The starting design is a 70-residue minibinder whose three helices and N-terminal loop sit against strands and loops of elongation factor 1-beta from Halorubrum lacusprofundi. All structures and binding effects here are computed, not measured, and may be mistaken.

Target sequence: MGDVAAKIKVMPNSPDIDLDDLQDRLEESLPQGAKIRGFQRDDVAFGLVALLPTVIVPDGAGGTEAVEEAFNEVDGVESVAVENVGRL

Starting design: QFYIFHIDQAALRRAVLGMSDEEFRRNKQKAERYVGLAPGALAGFSREEIIEQFPDPMSYAYNKEMAARQ

The predicted pose of the binder on its target:
């Protein structure tokens, strides 16, 4: 069964946020079956840094929607947007 | 419809006001690239305008265009 990989852009709500802590909280928020393979960081501006986890979800599990919903509920997250999606 | 962001405005304000003028200009250029605006689009924005509207790219561009029409 193939998996789906999605790069998801997560914008913090503050330039003061501890990015390592936010990464840990995003990992903890994952729904069953989803995994994070790694994070990229994007230096946006004015001290804000976006996190771009690559998330792996099982094909047929409703895509990335559950992950997006979980990420949006994490304290310190301003916005969540899927940048691209690919089958593995 | 404008999307309302729940940015920590106190933290953003401290970061923006603590920048030198050169740092502020450079960060406006970074923001232009981030939101997909043409180079120089934010050149006329003050620190207060940036603090009030970043990082909502659609509201940011819309509000700037509407202000320019006044």
């Amino acid at each position: 069964m193939g998996d789906v990989a999605a790069k998801i852009k997560v914008m913090p709500n503050s330039p003061d946020i501890d990015l390592d802590d936010l990464q840990d909280r995003l990992e903890e928020s994952l729904p069953q079956g989803a995994k994070i393979r790694g994070f990229q960081r994007d230096d946006v501006a004015f001290g804000l840094v976006a996190l771009l986890p690559t998330v792996i979800v099982p094909d047929g599990a409703g895509g990335t929607e559950a992950v997006e919903e979980a990420f949006n509920e994490v304290d310190g997250v301003e916005s969540v947007a899927v940048e691209n999606v690919g089958r593995l | 419809q404008f999307y309302i962001f729940h940015i920590d405005q106190a933290a953003l304000r401290r970061a923006v006001l603590g920048m030198s003028d050169e740092e502020f200009r450079r960060n406006k250029q970074k923001a232009e690239r981030y939101v997909g605006l043409a180079p120089g689009a934010l050149a006329g924005f003050s620190r207060e305008e940036i603090i009030e509207q970043f990082p909502d790219p659609m509201s940011y561009a819309y509000n700037k265009e509407m202000a320019a029409r006044q």

The target's loop residue F46 is surrounded by binder V16, M19, F24, N27, I50 and F54. Binder F5 and H6 lie against target E78, and binder D8 pairs its backbone with that of target N13. Salt bridges join binder R14 to target D16 and binder K30 to target D43. Each step modifies the incumbent, the best design so far, and is judged against it.

Step 1 is Y3H, in the N-terminal loop, where the tyrosine only grazes target E78. What Y3H produces, where the target is concerned, is essentially unaltered predicted binding. H3 finds no lasting contact, while binder A15 and K28 pick up packing on target P15 and F46, respectively. The tyrosine probably has little to lose in this pose. The starting design remains the incumbent.

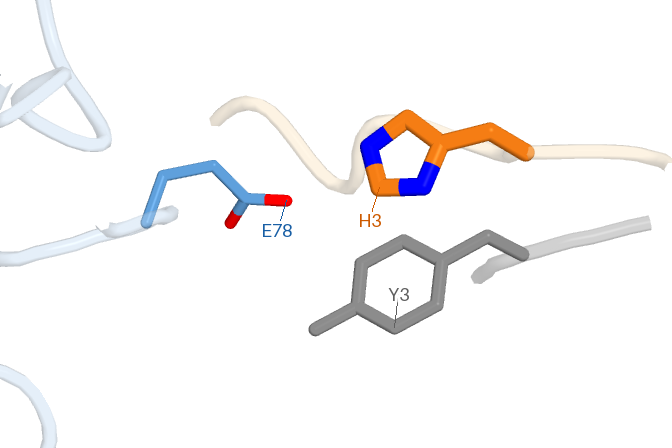
Y3H beside target E78, with the old side chain gray, the new one orange and target residues blue. Each close-up shows one of several predicted models, with close polar atoms joined by dashes; the text follows the consensus of the predictions, so the two can differ.

Step 2 combines I7T and Y34V. Loop residue I7 rests on target N13, and Y34 in helix 2 covers target K9, M11 and V44. Computed for the pair: weaker binding to the target. The binder can no longer be placed reliably. Both side chains shrink, so lost packing is plausible, but their effects cannot be separated. Neither is kept.

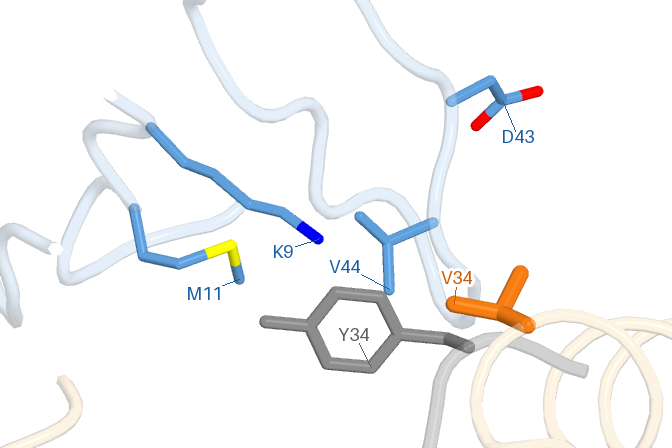
Y34V with target K9, M11, D43 and V44.

Step 3, K30V, replaces the helix 2 lysine that pairs with target D43 and leans on target A45. Predicted affinity after K30V: reduced. The pose is too uncertain to read contacts from. Valine has neither the reach nor the charge for the salt bridge, which is a likely cause. K30 stays.

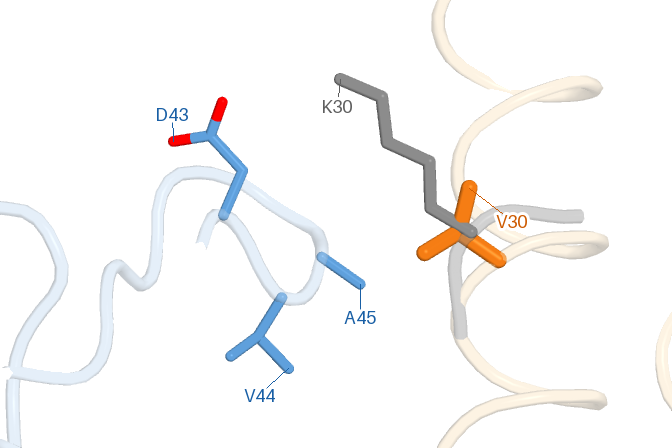
K30V with target D43, V44 and A45.

Step 4 is I7L, at the loop position resting on target N13. Applied to this binder, I7L is predicted to be neutral for binding. L7 keeps that contact and also reaches target E78. Binder Y34 gains target D42, while binder A11 loses target D16. The two similar hydrophobic side chains seem interchangeable here, and the incumbent stands.

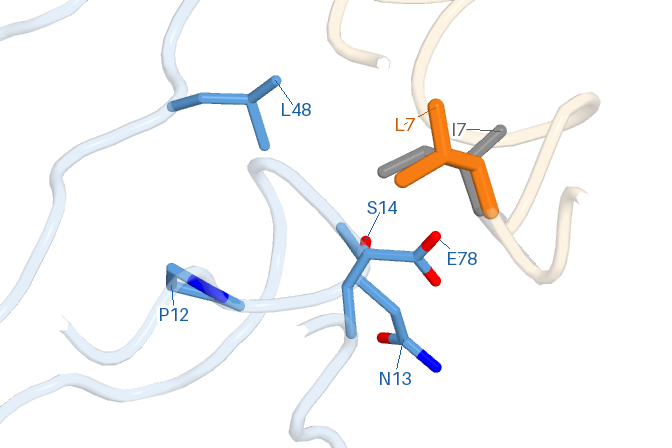
I7L with target P12, N13, S14, L48 and E78.

Step 5 is N27W in helix 2, where the asparagine lies against target F46 and hydrogen-bonds to its backbone. As for N27W, the binder ends up binding far worse in the prediction. No dependable pose emerges. Tryptophan probably both forfeits the hydrogen bond and crowds the space around F46. N27 is retained.

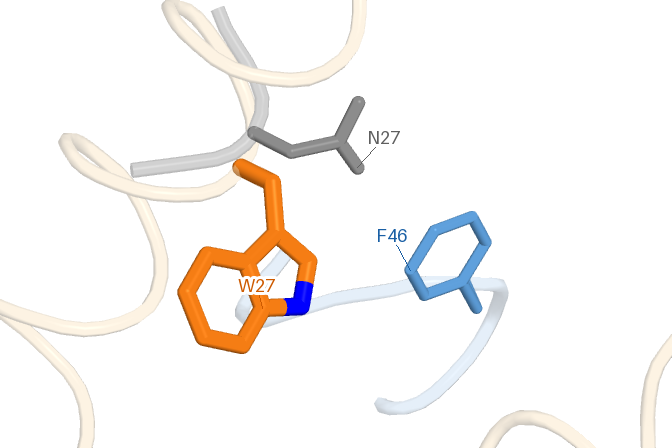
N27W with target F46, the old binder overlaid on the new pose.

Step 6, I50M, changes a helix 3 residue that also touches target F46. What I50M produces in the model is about the same binding. M50 still packs against the ring, suggesting that this side of the pocket accepts another hydrophobic shape of similar size. The incumbent keeps I50.

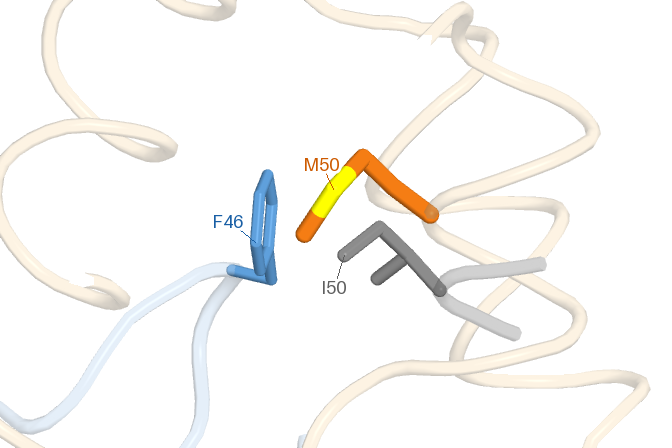
I50M with target F46.

Step 7 is D56L, at a helix 3 aspartate with no persistent target contact. Computed for D56L: much tighter binding to the target. L56 makes no lasting contact either, but binder Y3 now packs against target E78 and hydrogen-bonds to its backbone and side chain, while binder F54 loses target L48. The effect appears indirect. Leucine may stabilize the helix, and removing a negative charge may help against this acidic target. The D56L design becomes the incumbent.

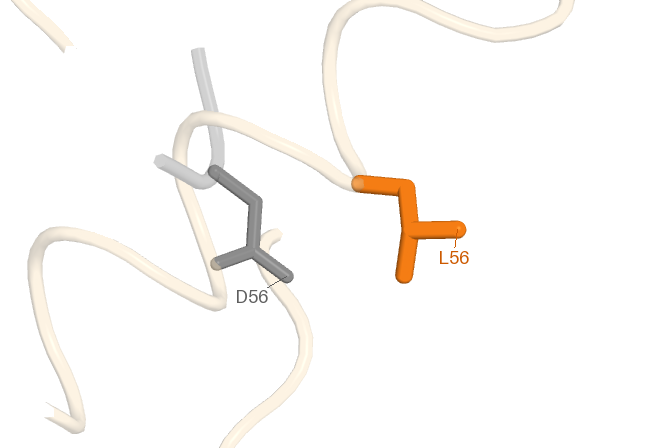
D56L, the old binder overlaid on the new pose, with no target residue near enough to draw.

Step 8, Y62D, replaces a helix 3 tyrosine lying on target S79. Predicted affinity after Y62D: sharply reduced. D62 holds no contact with the target, and binder Y3 loses its hydrogen bonds and packing with target E78. A short carboxylate presumably cannot cover this strand and may be repelled by the acidic residues along it. The substitution is dropped.

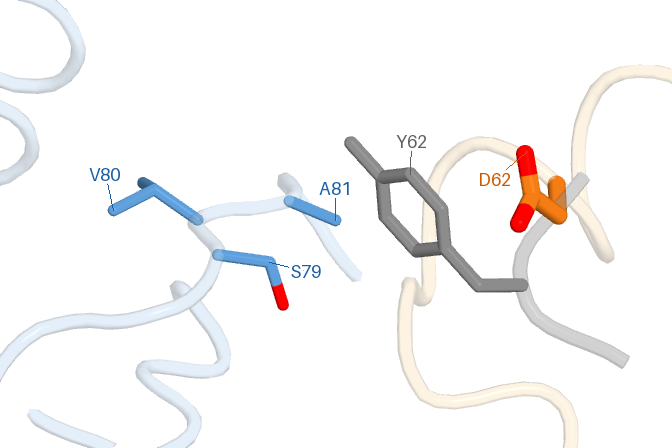
Y62D with target S79, V80 and A81.

Step 9 is D8P in the N-terminal loop. D8 shares a backbone hydrogen bond with target N13 and touches target S14. Applied to this binder, D8P is predicted to be strongly detrimental to binding. P8 merely rests on N13, and the pose shifts. Binder Y3 lets go of target E78, although binder Y34 and F54 gain target K9 and V44, respectively. Proline lacks an amide hydrogen and restricts the backbone, which likely breaks the pairing. D8 stays.

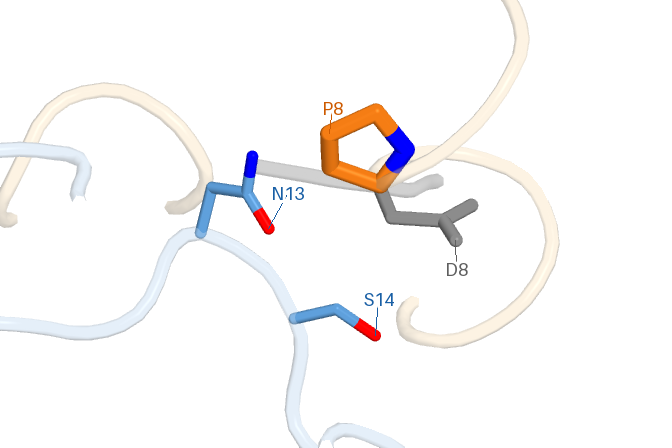
D8P with target N13 and S14.

Step 10 is A31L in helix 2, where the alanine only brushes target V44, A45 and F46. With A31L, the modelled binder ends up binding better. L31 settles against target A45 and F46, probably filling space that alanine leaves open. Binder F54 regains target L48, and hydrogen bonds form from binder H6 to target E78 and from binder Y62 to the backbone of target V80. In exchange, binder A15, K28 and R69 lose contacts with target P15, F46 and V82, respectively. The incumbent now carries A31L and D56L.

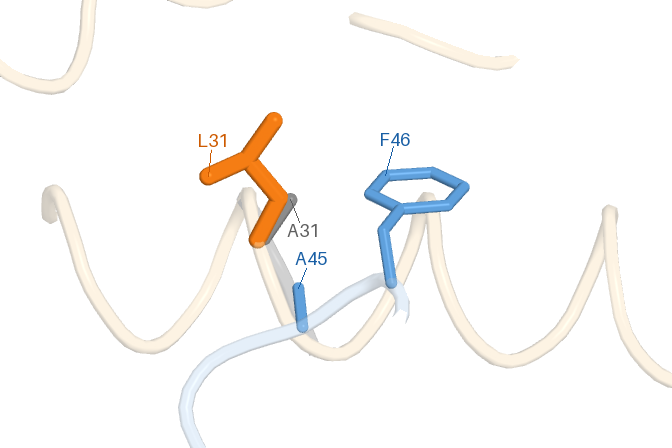
A31L with target A45 and F46.

Step 11 revisits Y3H, now that the tyrosine hydrogen-bonds to the backbone and side chain of target E78 and touches target S79. What Y3H produces here is no appreciable change in predicted binding. H3 keeps only the bond to the E78 side chain, so the tyrosine's other contacts seem dispensable. The incumbent is unchanged.

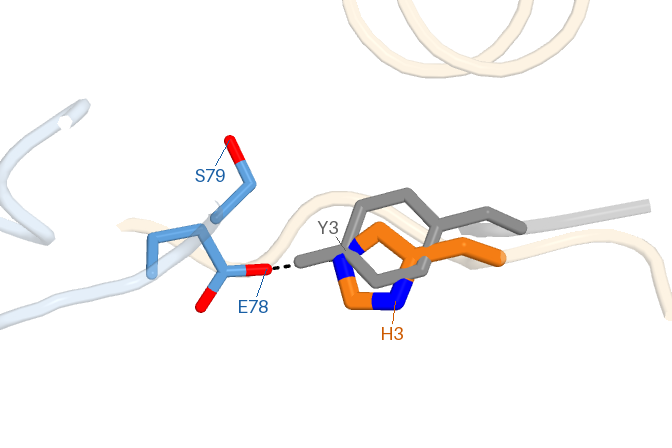
Y3H with target E78 and S79.

Step 12 pairs Y3H with A15R. Y3 engages target E78 and S79, while A15 in helix 1 skims target P15 and F46. Computed for the combination: unaltered binding. H3 again bonds to E78. R15 lies on target P15, hydrogen-bonds to its backbone and forms a salt bridge with target D16, and binder D8 gains a hydrogen bond to target S14. These added contacts bring no evident advantage, and the pair is not adopted.

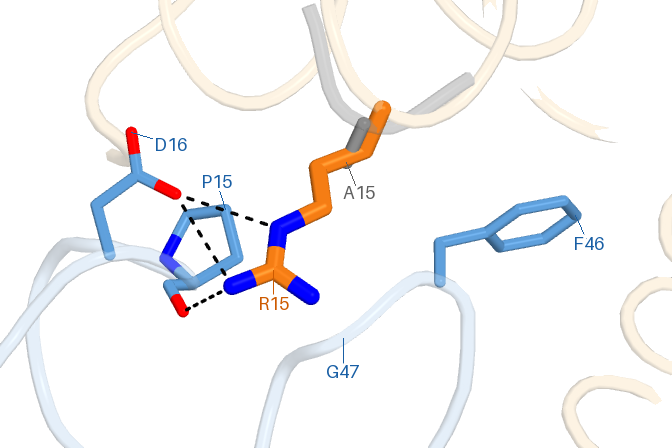
A15R with target P15, D16, F46 and G47.

Step 13 is A15R alone, replacing the same light contact with target P15 and F46. Predicted affinity after A15R: unchanged. R15 repeats its interactions with target P15 and D16. The cost of desolvating and ordering a long charged side chain may cancel what they provide. A15 remains.

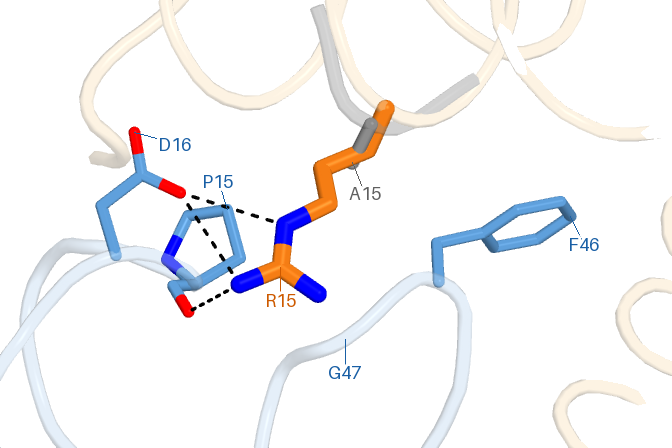
A15R near target P15, D16, F46 and G47.

Step 14, M66E, changes a helix 3 methionine that covers target A81. Applied to this binder, M66E is predicted to be highly detrimental to binding. E66 has no stable partner on the target, and binder Y3 loses target E78 and S79. New packing of binder I7 on target N13 and binder Y34 on target D42 does not compensate. As with Y62D, the likely problem is exchanging a packing side chain for a negative charge beside an acidic strand. M66 is retained.

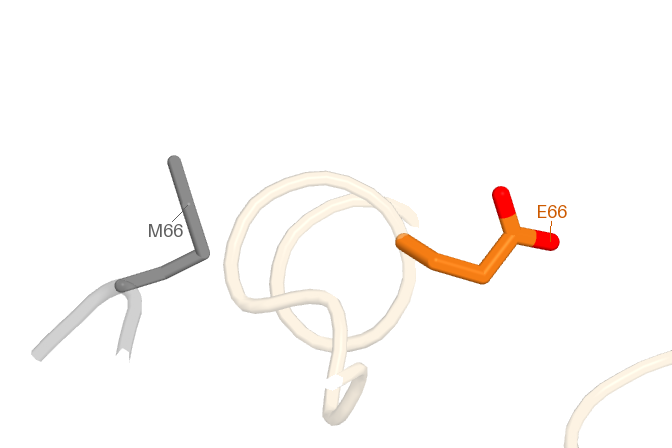
M66E, the old binder overlaid on the new pose, with no target residue near enough to draw.

Step 15 is Y62H. The tyrosine currently lies on target S79 and hydrogen-bonds to the backbone of target V80. As for Y62H, the binder is expected to bind about as well as before. H62 makes only glancing contact with target S79, V80 and A81. Binder R69 trades a salt bridge with target E68 for packing on target E83 and a hydrogen bond to the backbone of target V82. Set beside Y62D, this suggests that keeping a ring or avoiding negative charge matters more than tyrosine's particular contacts. The incumbent keeps Y62.

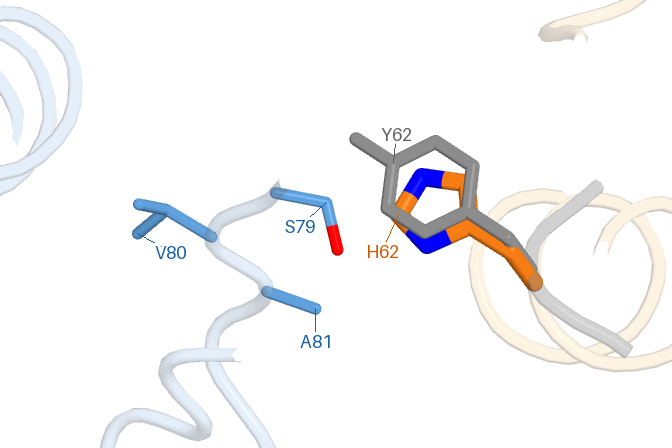
Y62H with target S79, V80 and A81.

Step 16 combines A15R and F45M. Binder A15 grazes target P15 and F46, and binder F45 sits in a loop without sustained target contact. What the pair produces is unaltered predicted binding. R15 makes its familiar contacts with target P15 and D16, while M45 stays unengaged, which may explain why it is tolerated. Neither is carried forward.

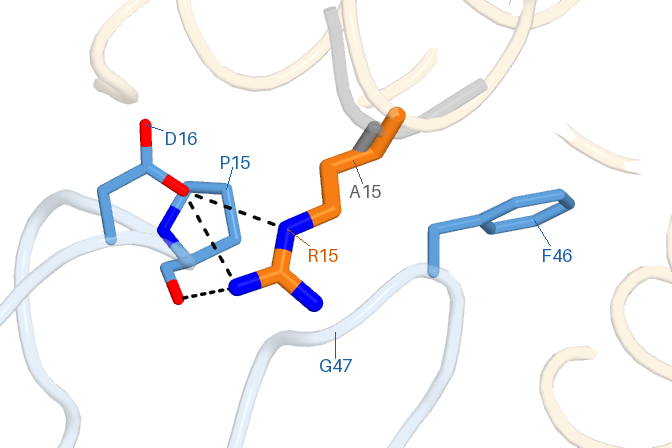
A15R alongside target P15, D16, F46 and G47.

Step 17 joins Y3H with P57L. Y3 bonds to target E78 and touches target S79, whereas P57 in helix 3 has no lasting target contact. Computed for these substitutions: tighter binding. H3 now hydrogen-bonds to both the backbone and side chain of E78, and L57 remains off the interface. Binder F5 moves from target L48 to S79, and binder I7 from target P15 to N13. Binder D8 gains a hydrogen bond to target S14, as binder H6 loses one to target E78. Because Y3H alone is neutral on the same incumbent, P57L appears to be needed, perhaps by regularizing helix 3, though the two may cooperate. Both enter the incumbent.

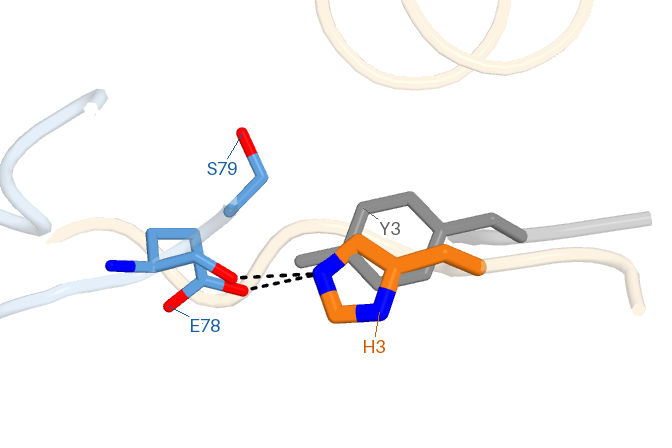
Y3H beside target E78 and S79.

Step 18 applies H3Y and Y34F. H3 hydrogen-bonds to target E78, while Y34 hydrogen-bonds to target K9 and covers target M11 and V44. Predicted affinity after the pair: reduced. Y3 keeps the E78 bonds and adds packing on target E78 and S79, but F34 retains only target V44. The contact changes of binder residues 5 to 8 in the previous step reverse. Since tyrosine and histidine at position 3 perform alike when compared alone, the missing Y34 hydroxyl is the likelier cause, though it is not isolated. The pair is dropped.

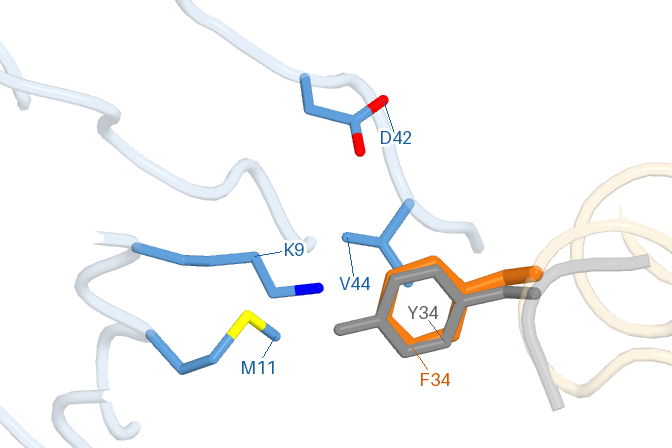
Y34F with target K9, M11, D42 and V44.

The best design overall is the incumbent from step 17, carrying Y3H, A31L, D56L and P57L. It is predicted to bind far better than the start, with a confidently modelled interface.

Final design: QFHIFHIDQAALRRAVLGMSDEEFRRNKQKLERYVGLAPGALAGFSREEIIEQFPLLMSYAYNKEMAARQ

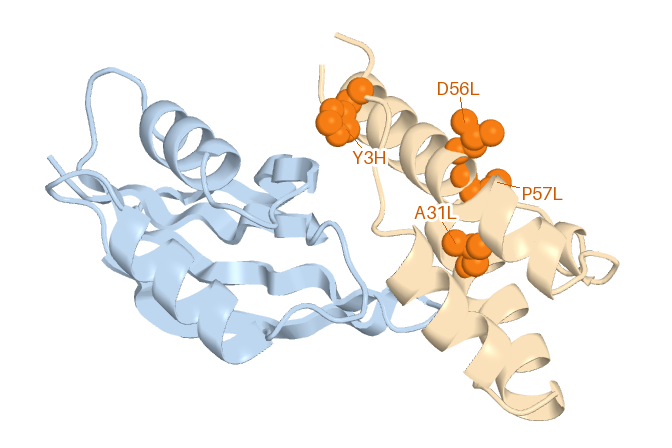
The whole final complex, with the target pale blue, the binder pale orange and side chains that differ from the start as orange spheres.

The predictions favor a binder that encloses target F46 with hydrophobic side chains, here at binder positions 16, 19, 24, 31, 50 and 54. Leucine is preferred to alanine at 31, and isoleucine or methionine serves at 50. Around this pocket they favor a compact hydrogen-bonding residue at 27, a long cation at 30 facing target D43, and probably tyrosine at 34, spanning target K9, M11 and V44.

In the binder's N-terminal loop, the favored arrangement has histidine or tyrosine at 3 bonding to target E78, isoleucine or leucine at 7, and a backbone at 8 free to pair with target N13. On helix 3, a ring at 62 and a nonpolar side chain at 66 suit the target strand from S79 to A81. Leucine at 56, and at 57 alongside H3, improves predicted binding without steady contact with the target.

The predictions disfavor acidic residues at binder positions 62 and 66, proline at 8, tryptophan at 27 and valine at 30. Added polar contacts, such as those of arginine at 15, do not by themselves improve predicted binding.